Target, a YfcL family protein from Aliamphritea: MTDYHTYAETVYQQLLNMEANASSEQLFTYSYLLGHISLISSAEGNTSEEFISSVEQSLEDAFKVDYLEDEDKADILSVWQQLNTAG

Starting design, a 94-residue minibinder: SERGKEVFRLLYSAVAPDYEERNDRIFRASFGLLVRYIASTGIESIEDFIEKLDADKVLEFYKESLAYNEELLEEYKDDLEFIIEKLKKAYAAQ

Backbone model:
């Protein structure tokens, strides 16, 4: 069982690594997701499952108000899924 | 939006040199928070958006619209100010 902050750090570092090889379109997606991960990383939690749930809630809430196309939302969710499977 | 993505591209190019010198977590996080803010704004005029942009508005957006704790957000303020200054200077140089 990976704790909340260890998992958050793993995800954060992997996102930075992906950024190094990103196209300009991917950079938007990665940077947007970085904003969510960074805020949730600073919050309190015990387990990686809590971190994941909190990030997903943060994305769900933001998607209700953000000026994002459906394609943008899909790209963001795809990268998020990729981060969770790489670990 | 296309106007939001145009602002993002200018922002990224303006800040990219600083990433190698300021590779700390708070700086990178603050950049991400600004990107989210840009995505949350229905930008009608890029000039007006950039002129009116400031760190306090960004933090208030997160506090009010997304219910984040203000004390948690205050640690990002100085870096947001720096990043916003870079964006404004890059825009003015065009």
């Amino acid at each position: 069982m990976t704790d909340y902050h260890t998992y958050a750090e793993t995800v954060y570092q992997q996102l930075l690594n992906m950024e190094a090889n990103a196209s300009s379109e991917q950079l938007f997606t990665y940077s947007y997701l970085l904003g969510h991960i960074s805020l949730i990383s600073s919050a309190e939690g015990n387990t990686s499952e809590e971190f994941i749930s909190s990030v997903e809630q943060s994305l769900e809430d933001a998607f209700k108000v953000d000026y994002l196309e459906d394609e943008d939302k899909a790209d963001i969710l795809s990268v998020w899924q990729q981060l969770n499977t790489a670990g | 939006s296309e106007r939001g993505k145009e602002v993002f591209r200018l922002l990224y190019s303006a800040v990219a040199p600083d990433y190698e010198e300021r590779n700390d977590r708070i700086f990178r996080a603050s950049f991400g928070l600004l990107v989210r803010y840009i995505a949350s704004t229905g930008i009608e005029s890029i000039e007006d958006f950039i002129e009116k942009l400031d760190a306090d508005k960004v933090l208030e957006f997160y506090k009010e619209s997304l219910a984040y704790n203000e004390e948690l957000l205050e640690e990002y303020k100085d870096d947001l100010e720096f990043i916003i200054e870079k964006l404004k200077k890059a825009y003015a140089a065009q």

The site is a largely helical face of the target, including Leu27, Phe28, Tyr32 and Leu39, bordered by a loop from Asp66 to Glu69. The binder meets it mainly through helices 1 and 2. All structures and binding effects here are computed estimates that experiments would have to confirm. Every replacement is in the binder.

The first variant changes phenylalanine 8 to valine and alanine 39 to aspartate. Phe8, in helix 1, rests on target Leu27, Phe28 and Ser31, while Ala39, in helix 2, meets target Tyr32 and shares a backbone hydrogen bond with target Tyr67. The variant is predicted to bind far worse, and no reliable complex emerges. Lost hydrophobic bulk or a buried charge could be responsible.

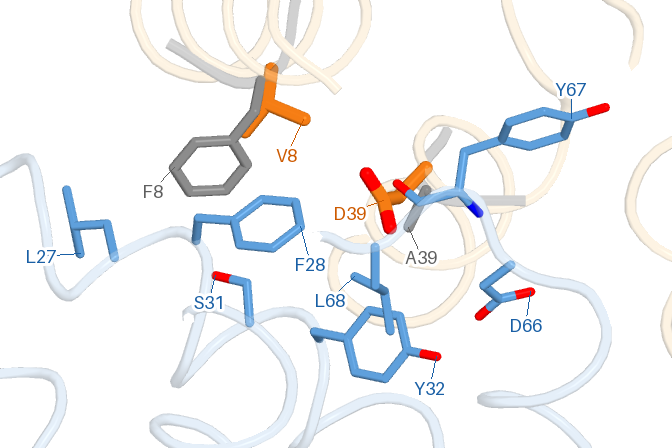
Phenylalanine 8 to valine and alanine 39 to aspartate near target Phe28 and Tyr32, with old side chains gray, new ones orange and target residues blue. In every panel, a dashed line is a polar contact in that particular model; the text goes by what most predictions agree on, which may be fewer bonds.

Tyrosine 19 to leucine is paired with tyrosine 68 to phenylalanine. Tyr19, in helix 1, grazes target Glu19, and the loop residue Tyr68 has no stable partner. Predicted binding is about the same. Phe68 reaches target Leu39, but binder Arg36 and Ser40 lose hydrogen bonds, perhaps cancelling the gain.

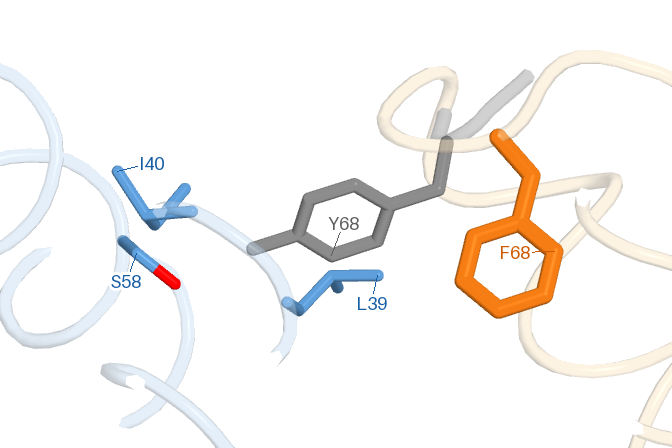
Tyrosine 68 to phenylalanine, with target Leu39, Ile40 and Ser58.

One variant combines phenylalanine 31 to tyrosine, glycine 32 to tryptophan and leucine 72 to aspartate. Phe31 and Gly32, in helix 2, brush target Ser31, and Leu72, in helix 5, lies against target Ser42. It is inferior by the score. Trp32 spreads across target Tyr12, Leu16 and Leu34 and hydrogen-bonds to Glu19, but Asp72 loses its contact and binder Ser1 its backbone bond to target Tyr67. The bulky ring may displace the binder.

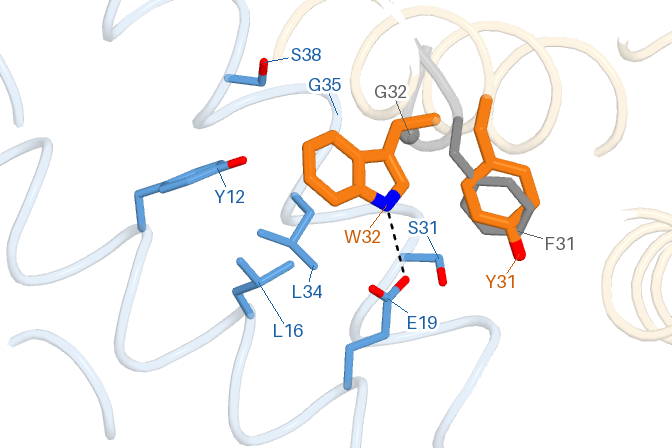
Glycine 32 to tryptophan and phenylalanine 31 to tyrosine, with target Tyr12, Leu16, Glu19 and Leu34.

Next come tyrosine 12 to phenylalanine, glycine 32 to lysine and glycine 42 to asparagine. Tyr12, in helix 1, contacts target Leu27, Gly32 skims target Ser31 and Gly35, and the loop residue Gly42 skims target Tyr67. This variant is predicted to bind far worse. Without a dependable pose, the contacts cannot show why.

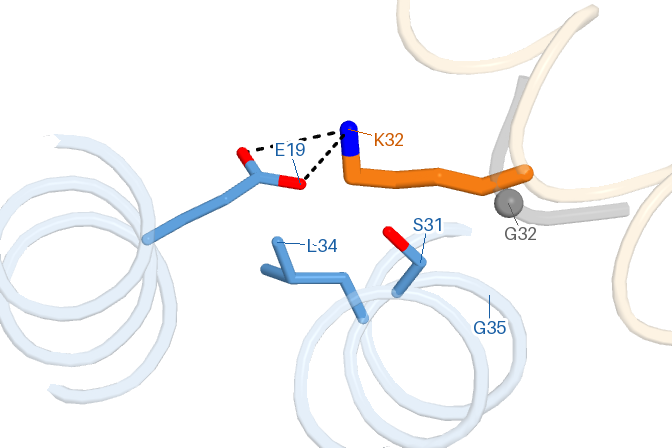
Glycine 32 to lysine, with target Glu19, Ser31, Leu34 and Gly35.

Phenylalanine 8 to leucine, at target Leu27 and Phe28, accompanies serine 40 to glutamate, where the helix 2 serine hydrogen-bonds to target Asp66. By the score the result is far inferior, and its placement is uncertain. Leucine may cover the hydrophobic patch poorly, or Glu40 may repel target Asp66.

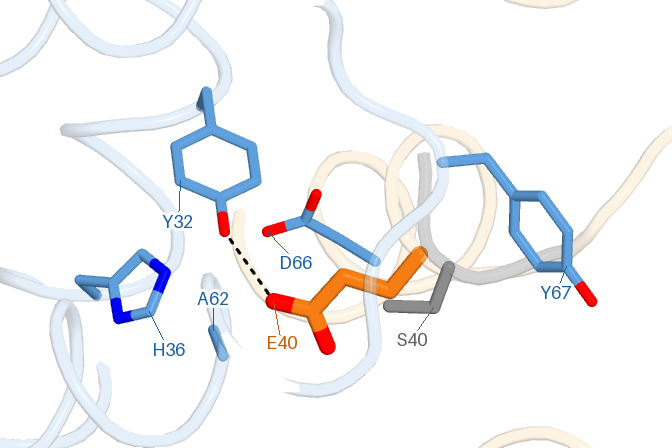
Serine 40 to glutamate, with target Tyr32, His36 and Asp66.

Tyrosine 68 to leucine alters only that loop residue, which has no lasting target contact. The variant is predicted to bind better and becomes the running best. Leu68 settles against target Leu39, and binder Tyr19 gains a hydrogen bond to target Glu19. A compact hydrophobic side chain probably fits this spot more easily than tyrosine.

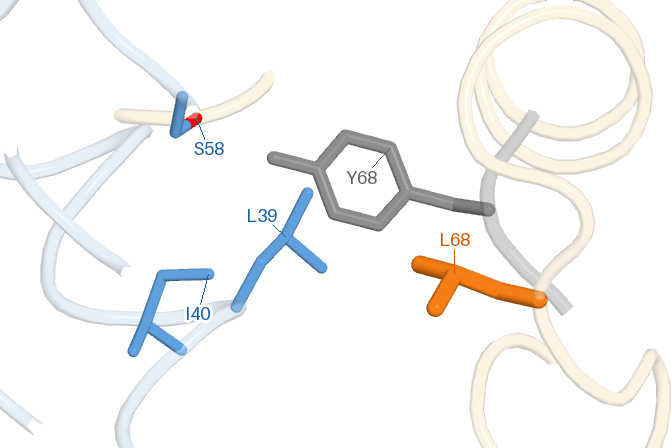
Tyrosine 68 to leucine, with target Leu39, Ile40 and Ser58.

In the same loop, leucine 66 to isoleucine is combined with asparagine 69 to aspartate. Leu66 grazes target Leu39, and Asn69 has no regular partner. The pair is inferior to the running best by the score. Ile66 sits more firmly on target Leu39, but binder Tyr19 lets go of target Glu19, suggesting a small, unhelpful shift in pose.

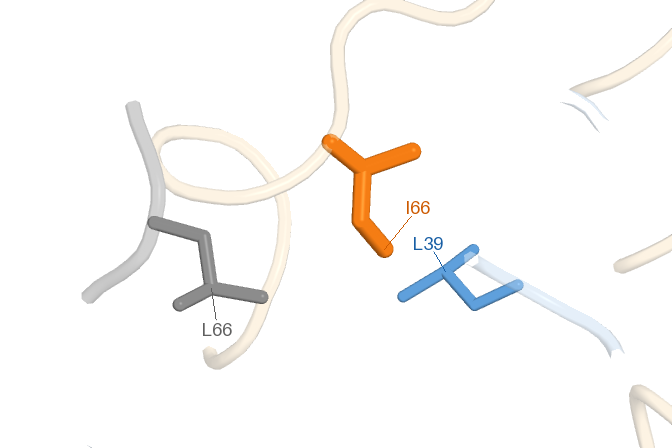
Leucine 66 to isoleucine beside target Leu39, with the old binder overlaid on the new pose.

Arginine 36 to tyrosine replaces a helix 2 residue that lies along target Tyr32 and His36 and hydrogen-bonds to the histidine. The variant is predicted to bind worse. Tyr36 extends to target Leu39 and Ala62 but lacks the hydrogen bond, and its rigid ring may suit the space poorly.

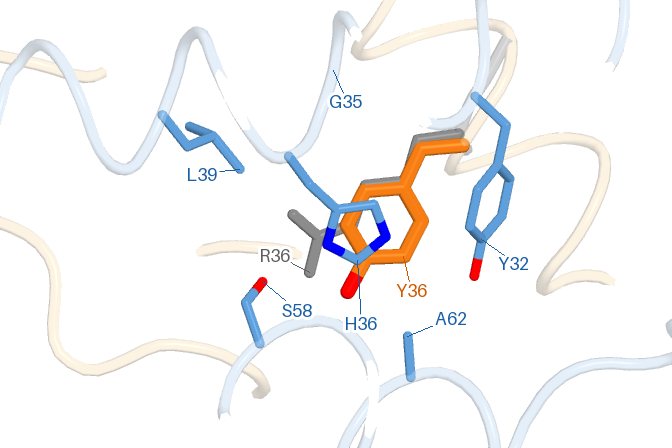
Arginine 36 to tyrosine, with target Tyr32, His36, Leu39 and Ala62.

Leucine 72 to asparagine, opposite target Ser42, is tested alone. It proves inferior by the score. Asn72 holds no contact, and binder Leu33 parts from target Gly35 and Leu39, so the leucine may support neighbouring packing.

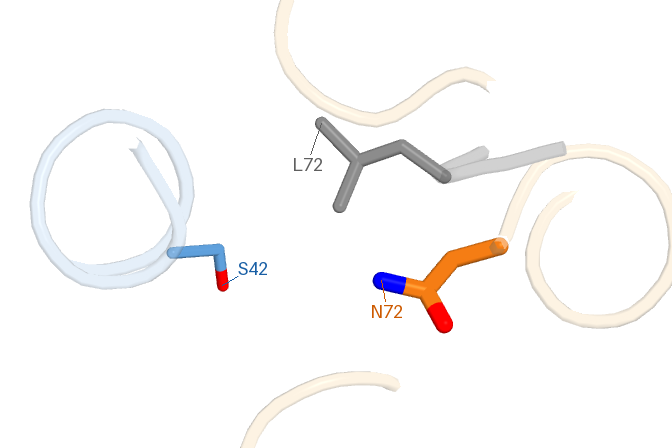
Leucine 72 to asparagine, with target Ser42.

Another variant joins glycine 4 to alanine, arginine 36 to isoleucine and leucine 66 to histidine. Gly4, in helix 1, has no target partner, Arg36 engages target Tyr32 and His36, and Leu66 brushes target Leu39. It is predicted to bind better, and all three carry forward. Ile36 covers target Tyr32, Gly35 and His36 without a hydrogen bond, and binder Lys5 gains a salt bridge to target Glu25. Ala4 and His66 make no stable contact. Snug packing by isoleucine or helix stabilization by alanine could contribute, but neither is isolated.

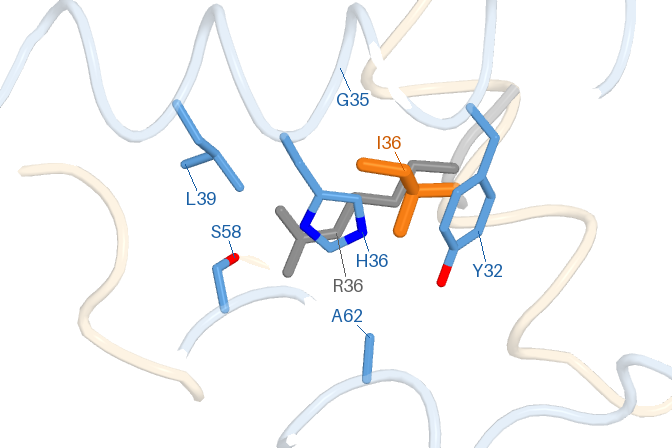
Arginine 36 to isoleucine, with target Tyr32, Gly35 and His36.

Alanine 29 to leucine comes with lysine 57 to alanine. Ala29, in helix 2, just reaches target Ser38, while Lys57, in helix 4, has no target partner. The score marks this variant as inferior. Leu29 meets target Ser38 and Leu39, but binder Phe31 leaves target Ser31, so the added bulk may hold helix 2 away.

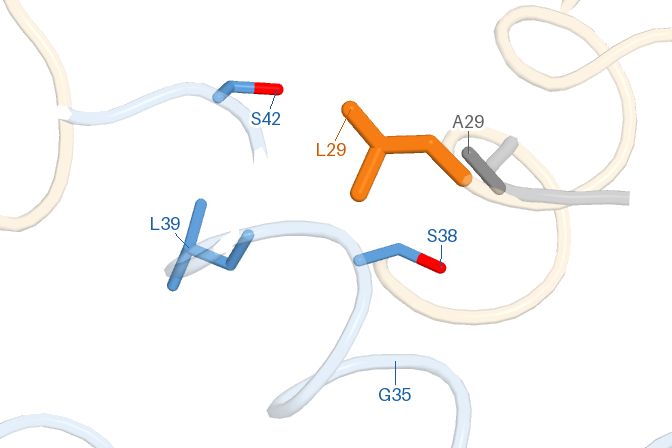
Alanine 29 to leucine, with target Ser38 and Leu39.

Valine 7 to alanine trims a helix 1 residue outside the interface. Predicted binding is essentially unchanged. Ala7 also makes no contact, which probably explains the tolerance.

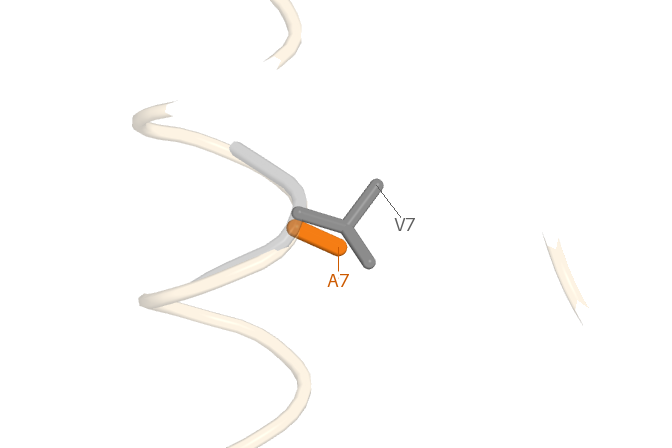
Valine 7 to alanine, with no target residue close enough to draw.

Arginine 25 to lysine, threonine 41 to valine and alanine 67 to glutamate are made together. Arg25, in helix 2, forms a salt bridge with target Glu9 and leans on target Tyr12. In the loops, Thr41 grazes target Tyr67 and Ala67 contacts target Leu39. The score shows no real difference. Lys25 keeps both interactions, suggesting that either cation serves, while Val41 stays marginal and Glu67 loses its contact.

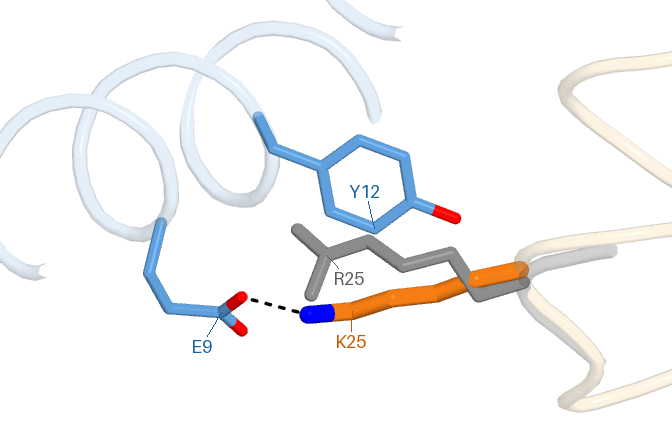
Arginine 25 to lysine, with target Glu9 and Tyr12.

Glycine 32 to histidine, near target Ser31 and Gly35, is coupled with leucine 68 to serine, at target Leu39. The variant is predicted to bind about as well as the running best. His32 hydrogen-bonds to target Glu19 and meets Ser31 and Leu34, whereas Ser68 scarcely reaches target Leu39 and binder Lys5 and Arg28 lose salt bridges. Gains and losses may balance.

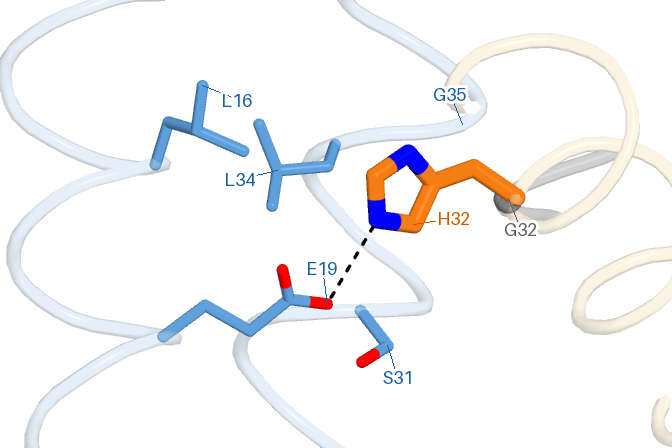
Glycine 32 to histidine, with target Glu19, Ser31 and Leu34.

Phenylalanine 8 to glutamate and arginine 28 to glutamate both add negative charge. Phe8 covers target Leu27, Phe28 and Ser31, and Arg28, in helix 2, contacts target Leu16 and pairs with Glu19. The variant is predicted to bind worse. Both glutamates find hydrogen bonds, but the salt bridge is gone and Glu8 lies near target Glu19. Repulsion and the missing aromatic ring are plausible causes.

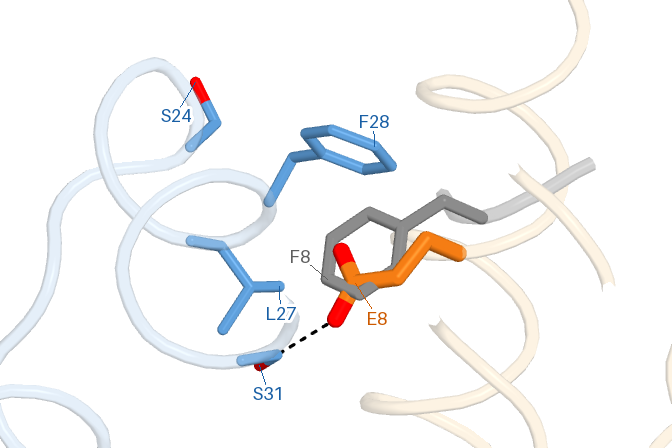
Phenylalanine 8 to glutamate, with target Leu27, Phe28 and Ser31.

Glycine 32 to asparagine and glycine 42 to lysine add side chains where the binder only skims target Ser31, Gly35 and Tyr67. This variant is superior by the score and becomes the running best. Asn32 meets target Leu34, and Lys42 lies against target Tyr67. Both probably fill gaps without crowding, though their shares cannot be separated.

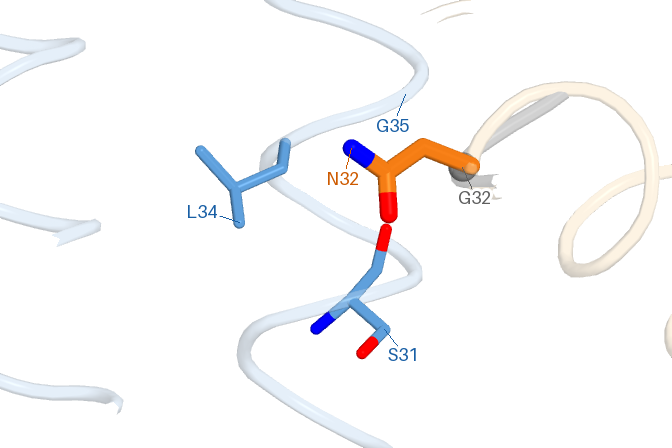
Glycine 32 to asparagine, with target Ser31, Leu34 and Gly35.

Lysine 42 to arginine then varies the residue on target Tyr67. The two designs are level by the score. Arg42 keeps the contact, so either long, positive side chain appears suitable.

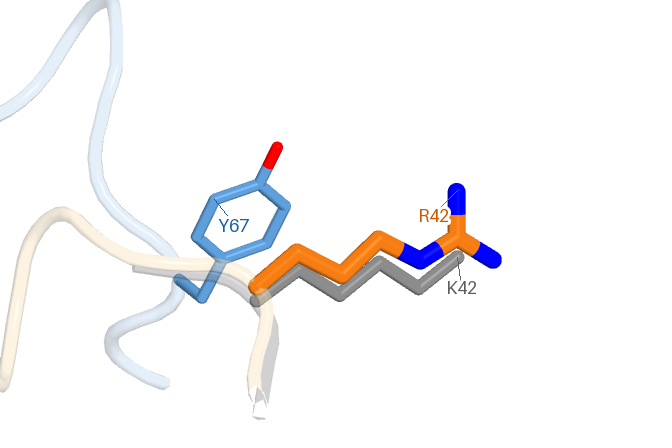
Lysine 42 to arginine, with target Tyr67.

Histidine 66 to serine shortens a loop residue with no stable partner. Predicted binding hardly moves. Ser66 likewise stays clear of the target, suggesting that the histidine itself adds little.

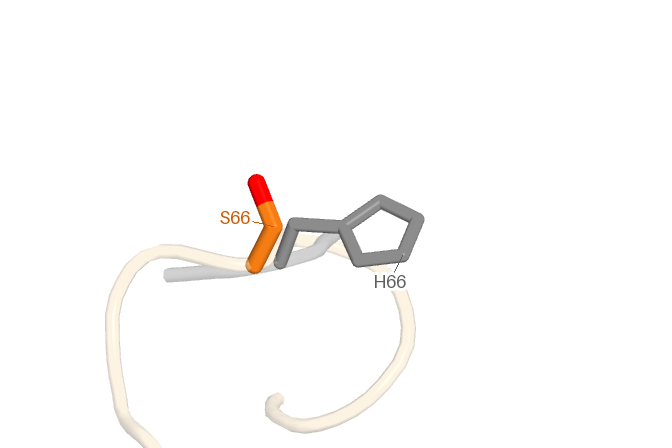
Histidine 66 to serine, with no target residue close enough to draw.

Tyrosine 62 to aspartate is combined with leucine 72 to asparagine. Tyr62, in helix 4, rests on target Leu39, and Leu72 now only grazes target Ser42. The variant is predicted to bind far worse. Neither new residue holds a contact, and binder Leu68 also leaves target Leu39. Asn72 alone cost less in an earlier design, so losing Tyr62 probably disrupts this hydrophobic cluster.

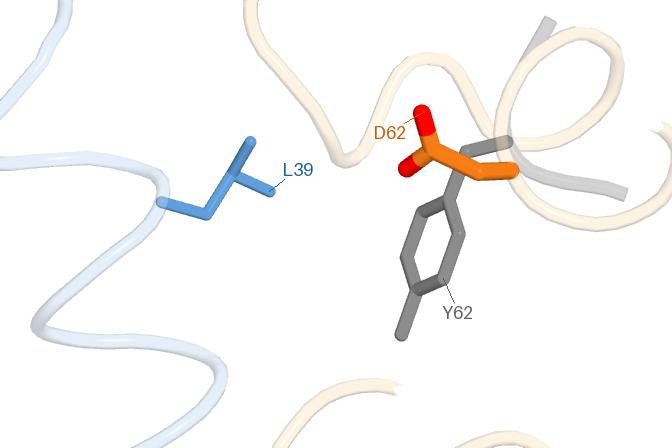
Tyrosine 62 to aspartate, with target Leu39.

The best design overall carries Ala4, Asn32, Ile36, Lys42, His66 and Leu68. It is predicted to bind far better than the start, with a confidently modelled interface.

Final design: SERAKEVFRLLYSAVAPDYEERNDRIFRASFNLLVIYIASTKIESIEDFIEKLDADKVLEFYKESHALNEELLEEYKDDLEFIIEKLKKAYAAQ

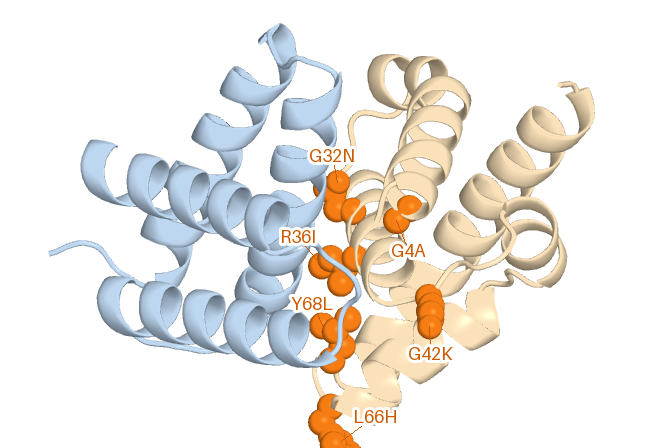
The final complex, with the target pale blue, the binder pale orange and side chains that differ from the start as orange spheres.

The predictions favor a binder that covers the target's hydrophobic patches closely. Binder Phe8, Tyr12 and Val35 cover the region around target Leu27 and Phe28, Ile36 and a small Ala39 meet target Tyr32, and Leu33, Tyr62, Ala67 and Leu68 surround target Leu39, apparently supported by Leu72. Binder Ser1 and Ala39 hold target Tyr67 through backbone hydrogen bonds, with lysine or arginine at position 42 alongside it. Position 32 accommodates a moderate polar side chain, and positive residues at 5 and 25 complement target Glu25, Asp72 and Glu9.

The predictions disfavor tyrosine at binder position 36 and asparagine at 72. Less certainly, because they appear only in combinations, they also argue against replacing Phe8, enlarging Ala29, placing tryptophan or lysine at 32, and putting acidic residues at 28, 39, 40, 62 or 72.